Refining a helical minibinder against the toxin HigB-2

The starting design is a 94-residue minibinder that lays two helices against its target, the toxin HigB-2 from Marinococcus. All structures and binding effects described here are computed predictions, not experimental findings.

Target sequence: MHREFIYTPTFDKRWERLKLSDTDLRELEQLLLEDPERGDTETGTGGIKKMRFAPSRSNQGKSGSYRVVYLNIPVTDRTICILIFTKSEQASLSKEEKNELKKLSIQLKQLYGQQ

Starting design: NLKELKKKKKKLSKKFNSLAIQMRLLEILFKLVQRLIEKKKKKGDKDGGGDKEELEELKEQLKDFEKMYKKLSKEYYEVVDELEEVEEEEEEEQ

In silico complex, binder last:
């Protein structure tokens, strides 16, 4: 049984811009296969999670680790990778932003939570 | 023929929902990055090359989001038009 990974265009664009490789992506996928609930839930977002990601090549002196925003849908074994950013790009979410993410998470569950 | 129209309608509806979700995500991210840019401008008292580079990277992200949104918006309205056509054909077949 496989877990299906779904990447938003925004995640793909940021991945490319950060110059992360396919090998780095396989590392992320392995972490999420081992524990899809590994990240911390962002309160008020309907279950959207954020996890730290430090690909193996980052120990070559590259500053900071990354943060991956994702939603896990256990009923269909799907993980939606929404966004990746650096630690320096991290910002706290406003109440309005959390509410919009909650609406997004509901829509994602409706779209990908059905077989 | 009705069977094929219903199958096409289901495929278009999934695409419609996916596009709407992606556009909503970009709207959220655009506002967030704008807020981050404004916050960094106000803290510009600590002028360093790193802060200027970081600010420009955020501005490039906004440009990327705008370009992506325009493309998705065009696709969204094309799918809306296709759904309307399929619904009209479906009514004619019934």
């Amino acid at each position: 049984m496989h877990r299906e990974f779904i990447y938003t265009p925004t995640f793909d664009k940021r991945w490319e811009r950060l110059k992360l490789s396919d090998t780095d992506l396989r590392e992320l996928e392995q972490l999420l296969l081992e524990d899809p609930e590994r990240g911390d839930t962002e309160t008020g977002t309907g279950g959207i999670k954020k996890m730290r990601f430090a690909p193996s090549r980052s120990n070559q002196g590259k500053s900071g680790s990354y943060r991956v925003v994702y939603l896990n849908i256990p009923v269909t074994d799907r993980t939606i990778c929404i966004l990746i950013f650096t630690k320096s790009e991290q910002a706290s979410l406003s109440k309005e932003e959390k509410n919009e993410l909650k609406k997004l998470s509901i829509q994602l569950k409706q779209l990908y939570g059905q077989q | 023929n009705l069977k094929e129209l219903k199958k096409k309608k289901k495929k278009l509806s999934k695409k419609f929902n996916s596009l709407a979700i992606q556009m909503r995500l970009l709207e959220i991210l655009f506002k967030l990055v704008q807020r981050l840019i404004e916050k960094k401008k106000k803290k510009g008292d600590k002028d360093g090359g790193g802060d200027k580079e970081e600010l420009e990277e955020l501005k490039e992200q906004l440009k990327d989001f705008e370009k992506m949104y325009k493309k998705l918006s065009k696709e969204y309205y094309e799918v809306v038009d296709e759904l309307e056509e399929v619904e009209e054909e479906e009514e004619e077949e019934q």

The binder's first helix supplies a hydrophobic stripe of I21, L25, I28, L29 and L32, which covers a target surface including I82, L83, L101, L104, L108 and L111. Alongside it, binder R24 and R35 form salt bridges with target E100 and E97, respectively. The second helix rests against target P9, T10, K13, R14 and R17.

Below, residues belong to the binder unless marked as the target's. Each mutant is made from, and compared with, the best design so far, called the parent.

1. Q: Should S18->Y + I21->K be avoided? A: Yes, predicted binding drops, and the parent stays. In the first helix, S18 only grazes target L111 and Y112, while I21 nestles among target L104, Q107, L108 and L111. The mutant cannot be placed reliably, so its contacts are unknown. Burying a lysine among leucines is plausibly costly, but the bulky tyrosine may also contribute.

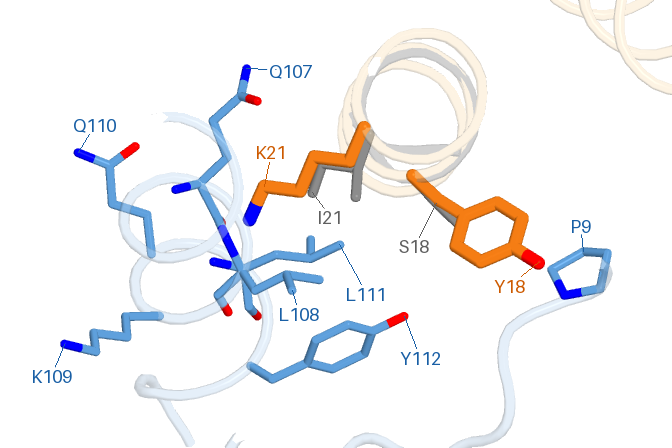
S18->Y + I21->K overlaid on the parent's pose near target L108, L111 and Y112, with old side chains gray, new ones orange and target residues blue. These views use one predicted model apiece and draw its polar contacts as dashes; a bond that most other predictions lack is treated as absent in the text.

2. Q: How does Q61->N + L72->F rate as a change to binding? A: Beneficial, the prediction says, and this mutant becomes the parent. In the second helix, Q61 leans on target R14, whereas the shorter N61 hydrogen-bonds to target R14 and E89. L72 has no lasting contact, but F72 reaches target P9, and aromatic rings often pair well with proline. Either substitution could account for the gain, which comes despite L29 leaving target T10 and L32 leaving target L93.

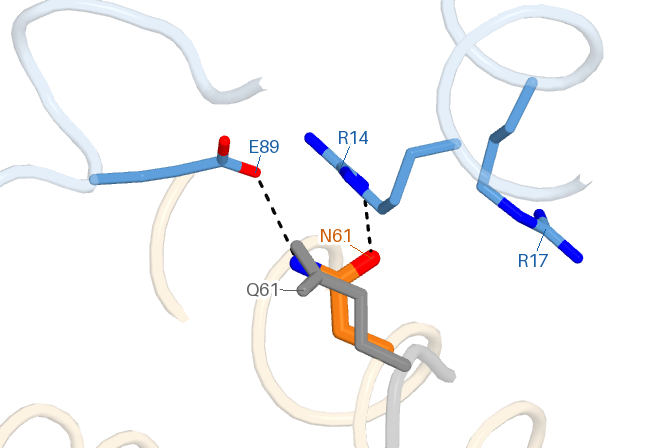
Q61->N with target R14, R17 and E89.

3. Q: Before I order M68->D, does it hurt binding? A: No, it is predicted to be essentially neutral, and the parent is kept. M68, in the second helix, lies across target P9, T10 and K13. Aspartate touches only the lysine, forming a salt bridge with it. Elsewhere, K31 pairs with target E96 and R24 meets target Q107, so new interactions may offset the lost packing.

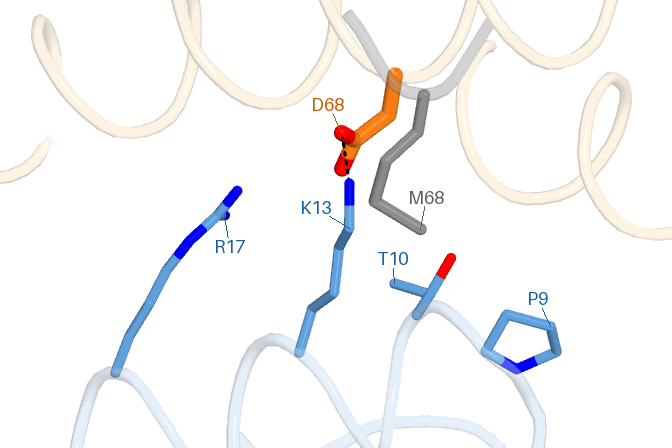
M68->D beside target P9, T10, K13 and R17.

4. Q: Is the N17->Q mutant an improvement over the parent? A: Yes, a predicted improvement, and it is carried forward. N17, in the first helix, scarcely reaches target L111. Glutamine, longer by a methylene, settles against that leucine, and R24 also gains contact with target Q107. The extra reach probably lets a polar residue cover the edge of the hydrophobic patch.

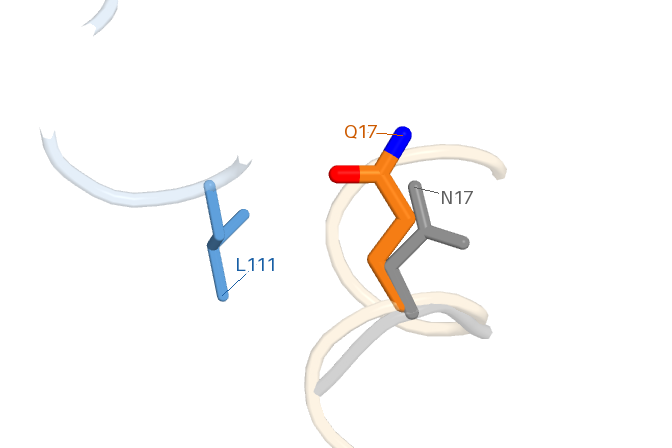
N17->Q next to target L111.

5. Q: Should we steer clear of Q22->D + V86->A? A: Yes, modelled binding falls, so neither is kept. D22, in the first helix, retains the glutamine's contact with target P9 and adds hydrogen bonding to target T10, including its backbone. Position 86, in the second helix, has no steady contact either way. Amid other shifts, I21 loses target L111, R24 loses packing against target Q107, and N61 loses its hydrogen bond to target R14. These losses may outweigh the local gain.

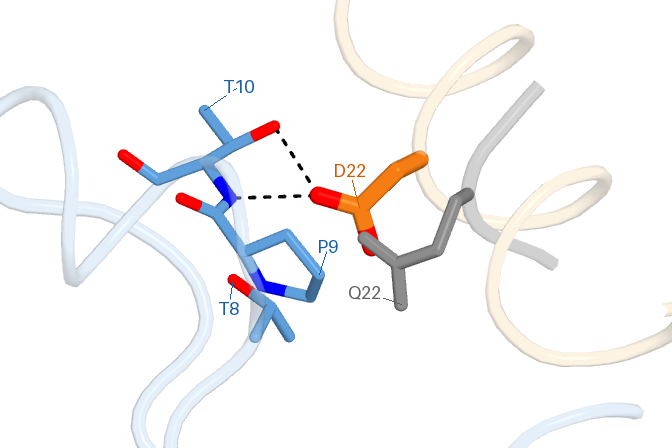
Q22->D with target T8, P9 and T10.

6. Q: How would you rate I28->L? A: Most likely harmful to binding, by the prediction, so I28 stays. Isoleucine sits mid-stripe against target E100 and L101. Leucine keeps target L101 but trades target E100 for E97, while L36 gains target A91 and R24 stops packing against target K103. Since the two side chains are isomers, the position of the branch seems to matter.

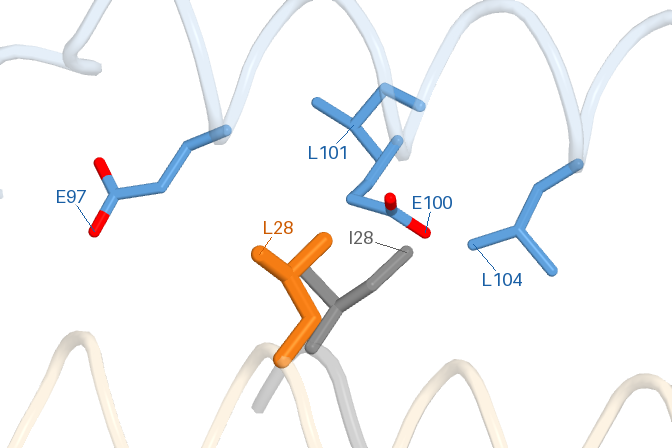
I28->L among target E97, E100, L101 and L104.

7. Q: Before K14->Q + K40->E goes on the order sheet, does it hurt binding? A: Yes, predicted binding suffers badly, and the pair is dropped. In the first helix, K14 rests on target L111, which Q14 only brushes. K40 skims target S88, while E40 has no stable partner. Q17 also loses target L111. These modest changes do not readily explain so large a fall, and neither substitution can be singled out.

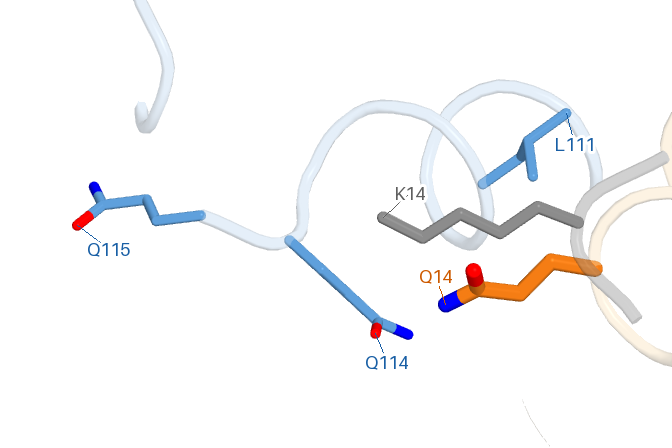
K14->Q near target L111, Q114 and Q115.

8. Q: Does M68->D improve on the parent that now carries Q17? A: No, it is a predicted step backward, and M68 remains. Aspartate again bridges to target K13, but gives up methionine's packing across target P9, T10 and K13. K31 again pairs with target E96. This time, however, N61 loses its hydrogen bond to target R14 and D64 slips off target K13, which may tip the balance.

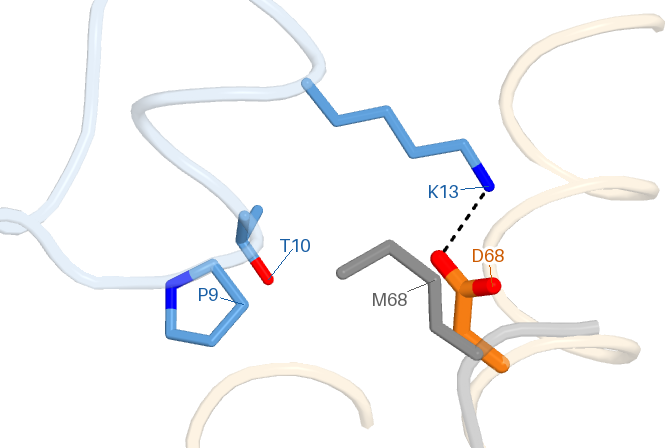
M68->D with target P9, T10 and K13.

9. Q: Is R24->K one to avoid? A: Yes, binding is expected to weaken, so the arginine stays. Besides its salt bridge to target E100, R24 lies along target K103, L104 and Q107 and hydrogen-bonds to the last. Lysine keeps only the bridge and target L104. Arginine's broad guanidinium group appears worth having, even close to the positive charge of target K103.

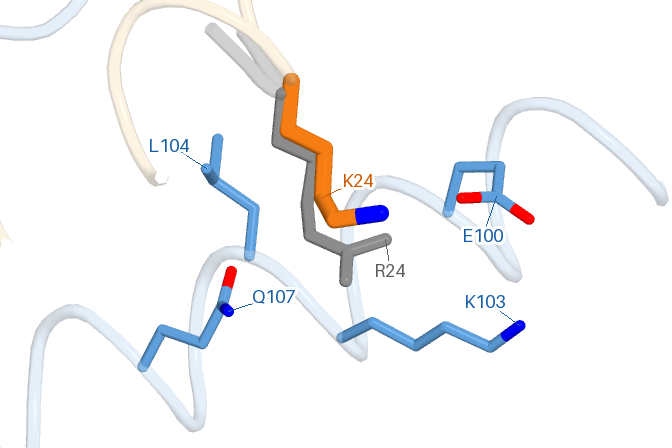
R24->K with target E100, K103, L104 and Q107.

10. Q: What is the verdict on L36->F? A: Very harmful to predicted binding, and it is discarded. L36, late in the first helix, rests against target E89. With phenylalanine, no dependable arrangement of the complex emerges. The ring may be too bulky here, but there are no trustworthy contacts to confirm that.

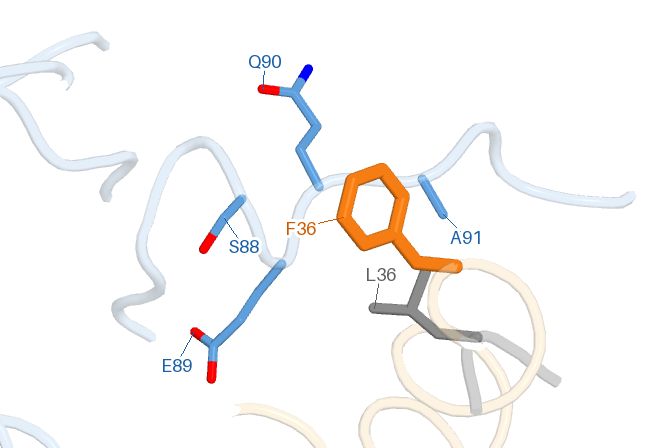
L36->F near target S88, E89, Q90 and A91.

11. Q: If I order L36->Q + D64->I, will binding suffer? A: No, computed binding is about level, and the parent stands. Q36 replaces leucine's packing with a hydrogen bond to the backbone of target E89 and contact with target A91. In the second helix, D64 touches target K13 and forms a salt bridge with target R17, whereas I64 packs against both. Each exchange may be tolerated, or their effects may cancel.

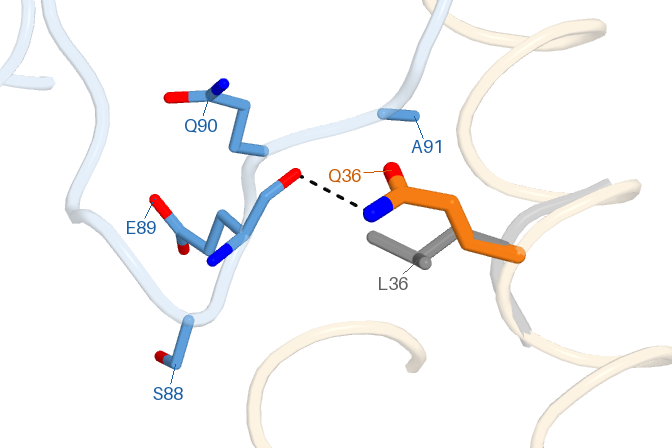
L36->Q beside target S88, E89, Q90 and A91.

12. Q: Is the K14->T mutant better than the parent? A: No, it is predicted to be on par, and is not adopted. The short threonine hardly reaches target L111, on which lysine rests. That contact therefore seems dispensable, and its weakening alone is unlikely to explain mutant 7.

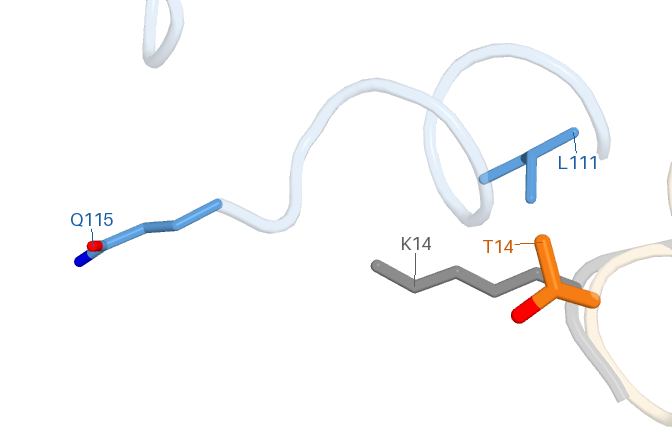
K14->T with target L111 and Q115.

13. Q: Should E54->Q + D64->V be avoided? A: No, it boosts predicted binding and becomes the parent. Position 54, in the second helix, only skims target S88 before and after. V64 gives up the salt bridge and lies against target K13 and R17, while neighboring F65 gains target R14. Valine may suit the hydrocarbon stems of these basic residues, but removing the charge at 54 could matter too.

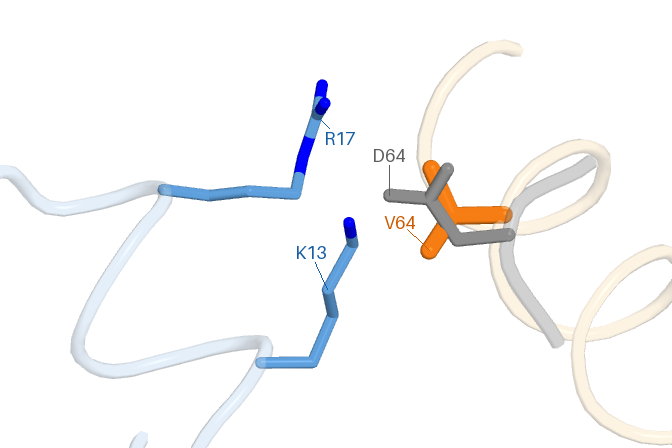
D64->V against target K13 and R17.

14. Q: How does Q22->D + M68->D rate? A: Strongly harmful in the prediction, so the parent is unchanged. D22 keeps target P9 and again hydrogen-bonds to target T10. D68 abandons both and touches target K13 without a salt bridge. L25 also loses target L104, V64 loses target K13, and N61 loses its hydrogen bond to target R14, suggesting that both helices sit less snugly.

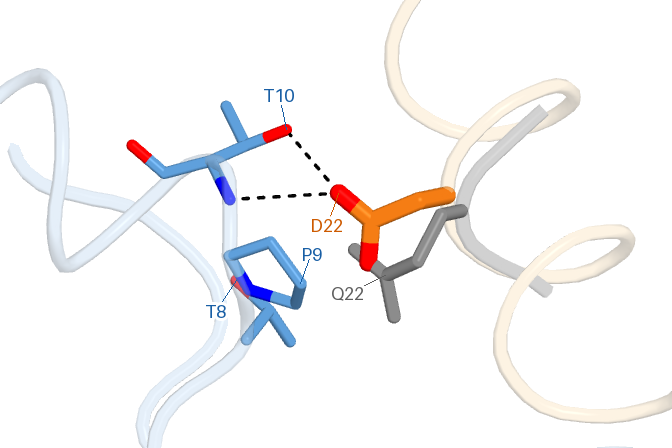
Q22->D near target T8, P9 and T10.

15. Q: Before I add K14->T + K71->E to the order, does it hurt binding? A: Yes, modelled binding suffers, and both lysines stay. T14 again loosens the contact with target L111, while position 71, in the second helix, has no persistent contact in either form. The earlier neutrality of T14 casts suspicion on E71, although the parent has since changed. The contacts leave this drop unexplained.

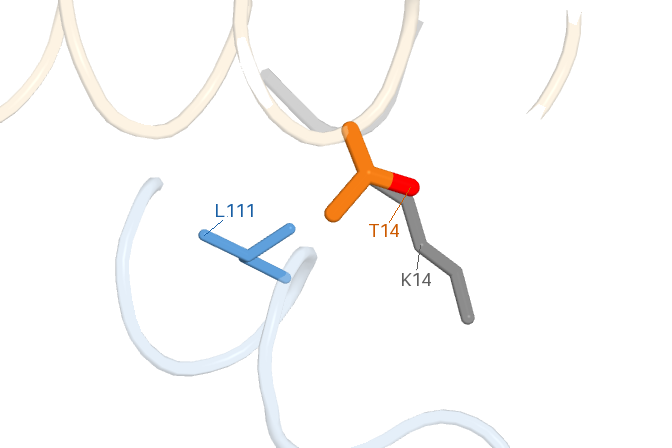
K14->T beside target L111.

16. Q: Is Q22->D alone an improvement over the parent? A: No, it is a large step backward in predicted binding, and Q22 is retained. Both side chains touch target P9, but here aspartate makes no hydrogen bond to target T10. I21 gains target L104, and R24 loses packing against target Q107. Every mutant carrying D22 fares worse, with or without hydrogen bonding, perhaps because partly shielding a carboxylate from water is costly.

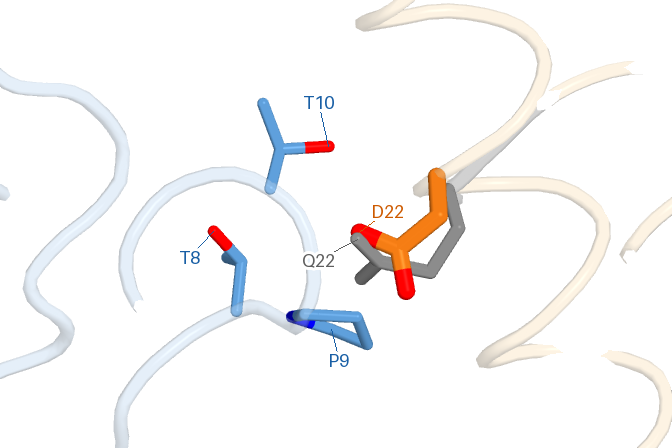
Q22->D alongside target T8, P9 and T10.

17. Q: Should L32->I be avoided? A: Not necessarily; it is predicted to be neutral, though the parent is kept. Both isomers rest against target E97 from the first helix, and L36 loses its contact with target E89 at no evident cost. Branching seems to matter less here than at position 28.

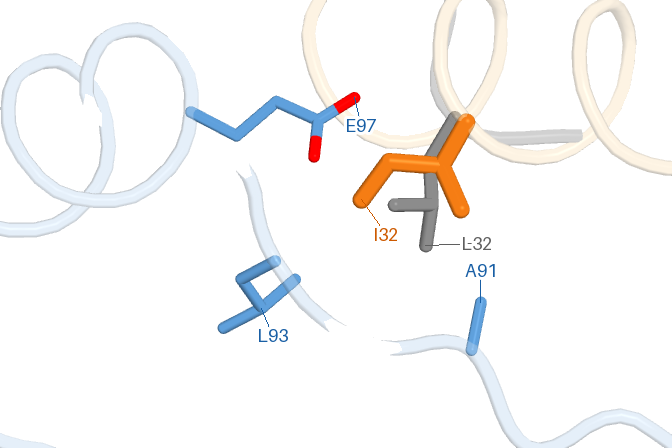
L32->I with target A91, L93 and E97.

The best design overall is mutant 13, which carries N17->Q + E54->Q + Q61->N + D64->V + L72->F. It is predicted to bind far better than the starting design, and its interface is modelled with confidence.

Final design: NLKELKKKKKKLSKKFQSLAIQMRLLEILFKLVQRLIEKKKKKGDKDGGGDKEQLEELKENLKVFEKMYKKFSKEYYEVVDELEEVEEEEEEEQ

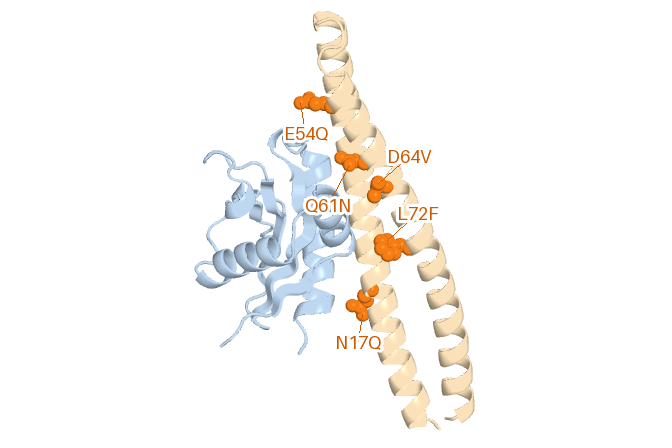
The final complex, with the target pale blue, the binder pale orange and side chains that differ from the start as orange spheres.

Against this target, the predictions favor a first helix with aliphatic side chains at 21, 25, 28, 29 and 32. Isoleucine is preferred to leucine at 28, while either serves at 32. Around that stripe, the favored design has Q17 reaching target L111, an uncharged Q22 beside target P9, and R24 and R35 pairing with target E100 and E97.

On the second helix, the predictions favor a short hydrogen-bonding N61 between target R14 and E89, a small hydrophobic V64 against target K13 and R17, F65 on target R14, and nonpolar M68 and F72 around target P9. N61 with F72, and Q54 with V64, are supported only as pairs.

They argue most strongly against aspartate at 22, phenylalanine at 36 and K14->Q + K40->E. They also disfavor lysine at 24, S18->Y + I21->K and K14->T + K71->E, while aspartate at 68 is neutral at best. A new hydrogen bond or salt bridge here is best judged together with the packing it displaces.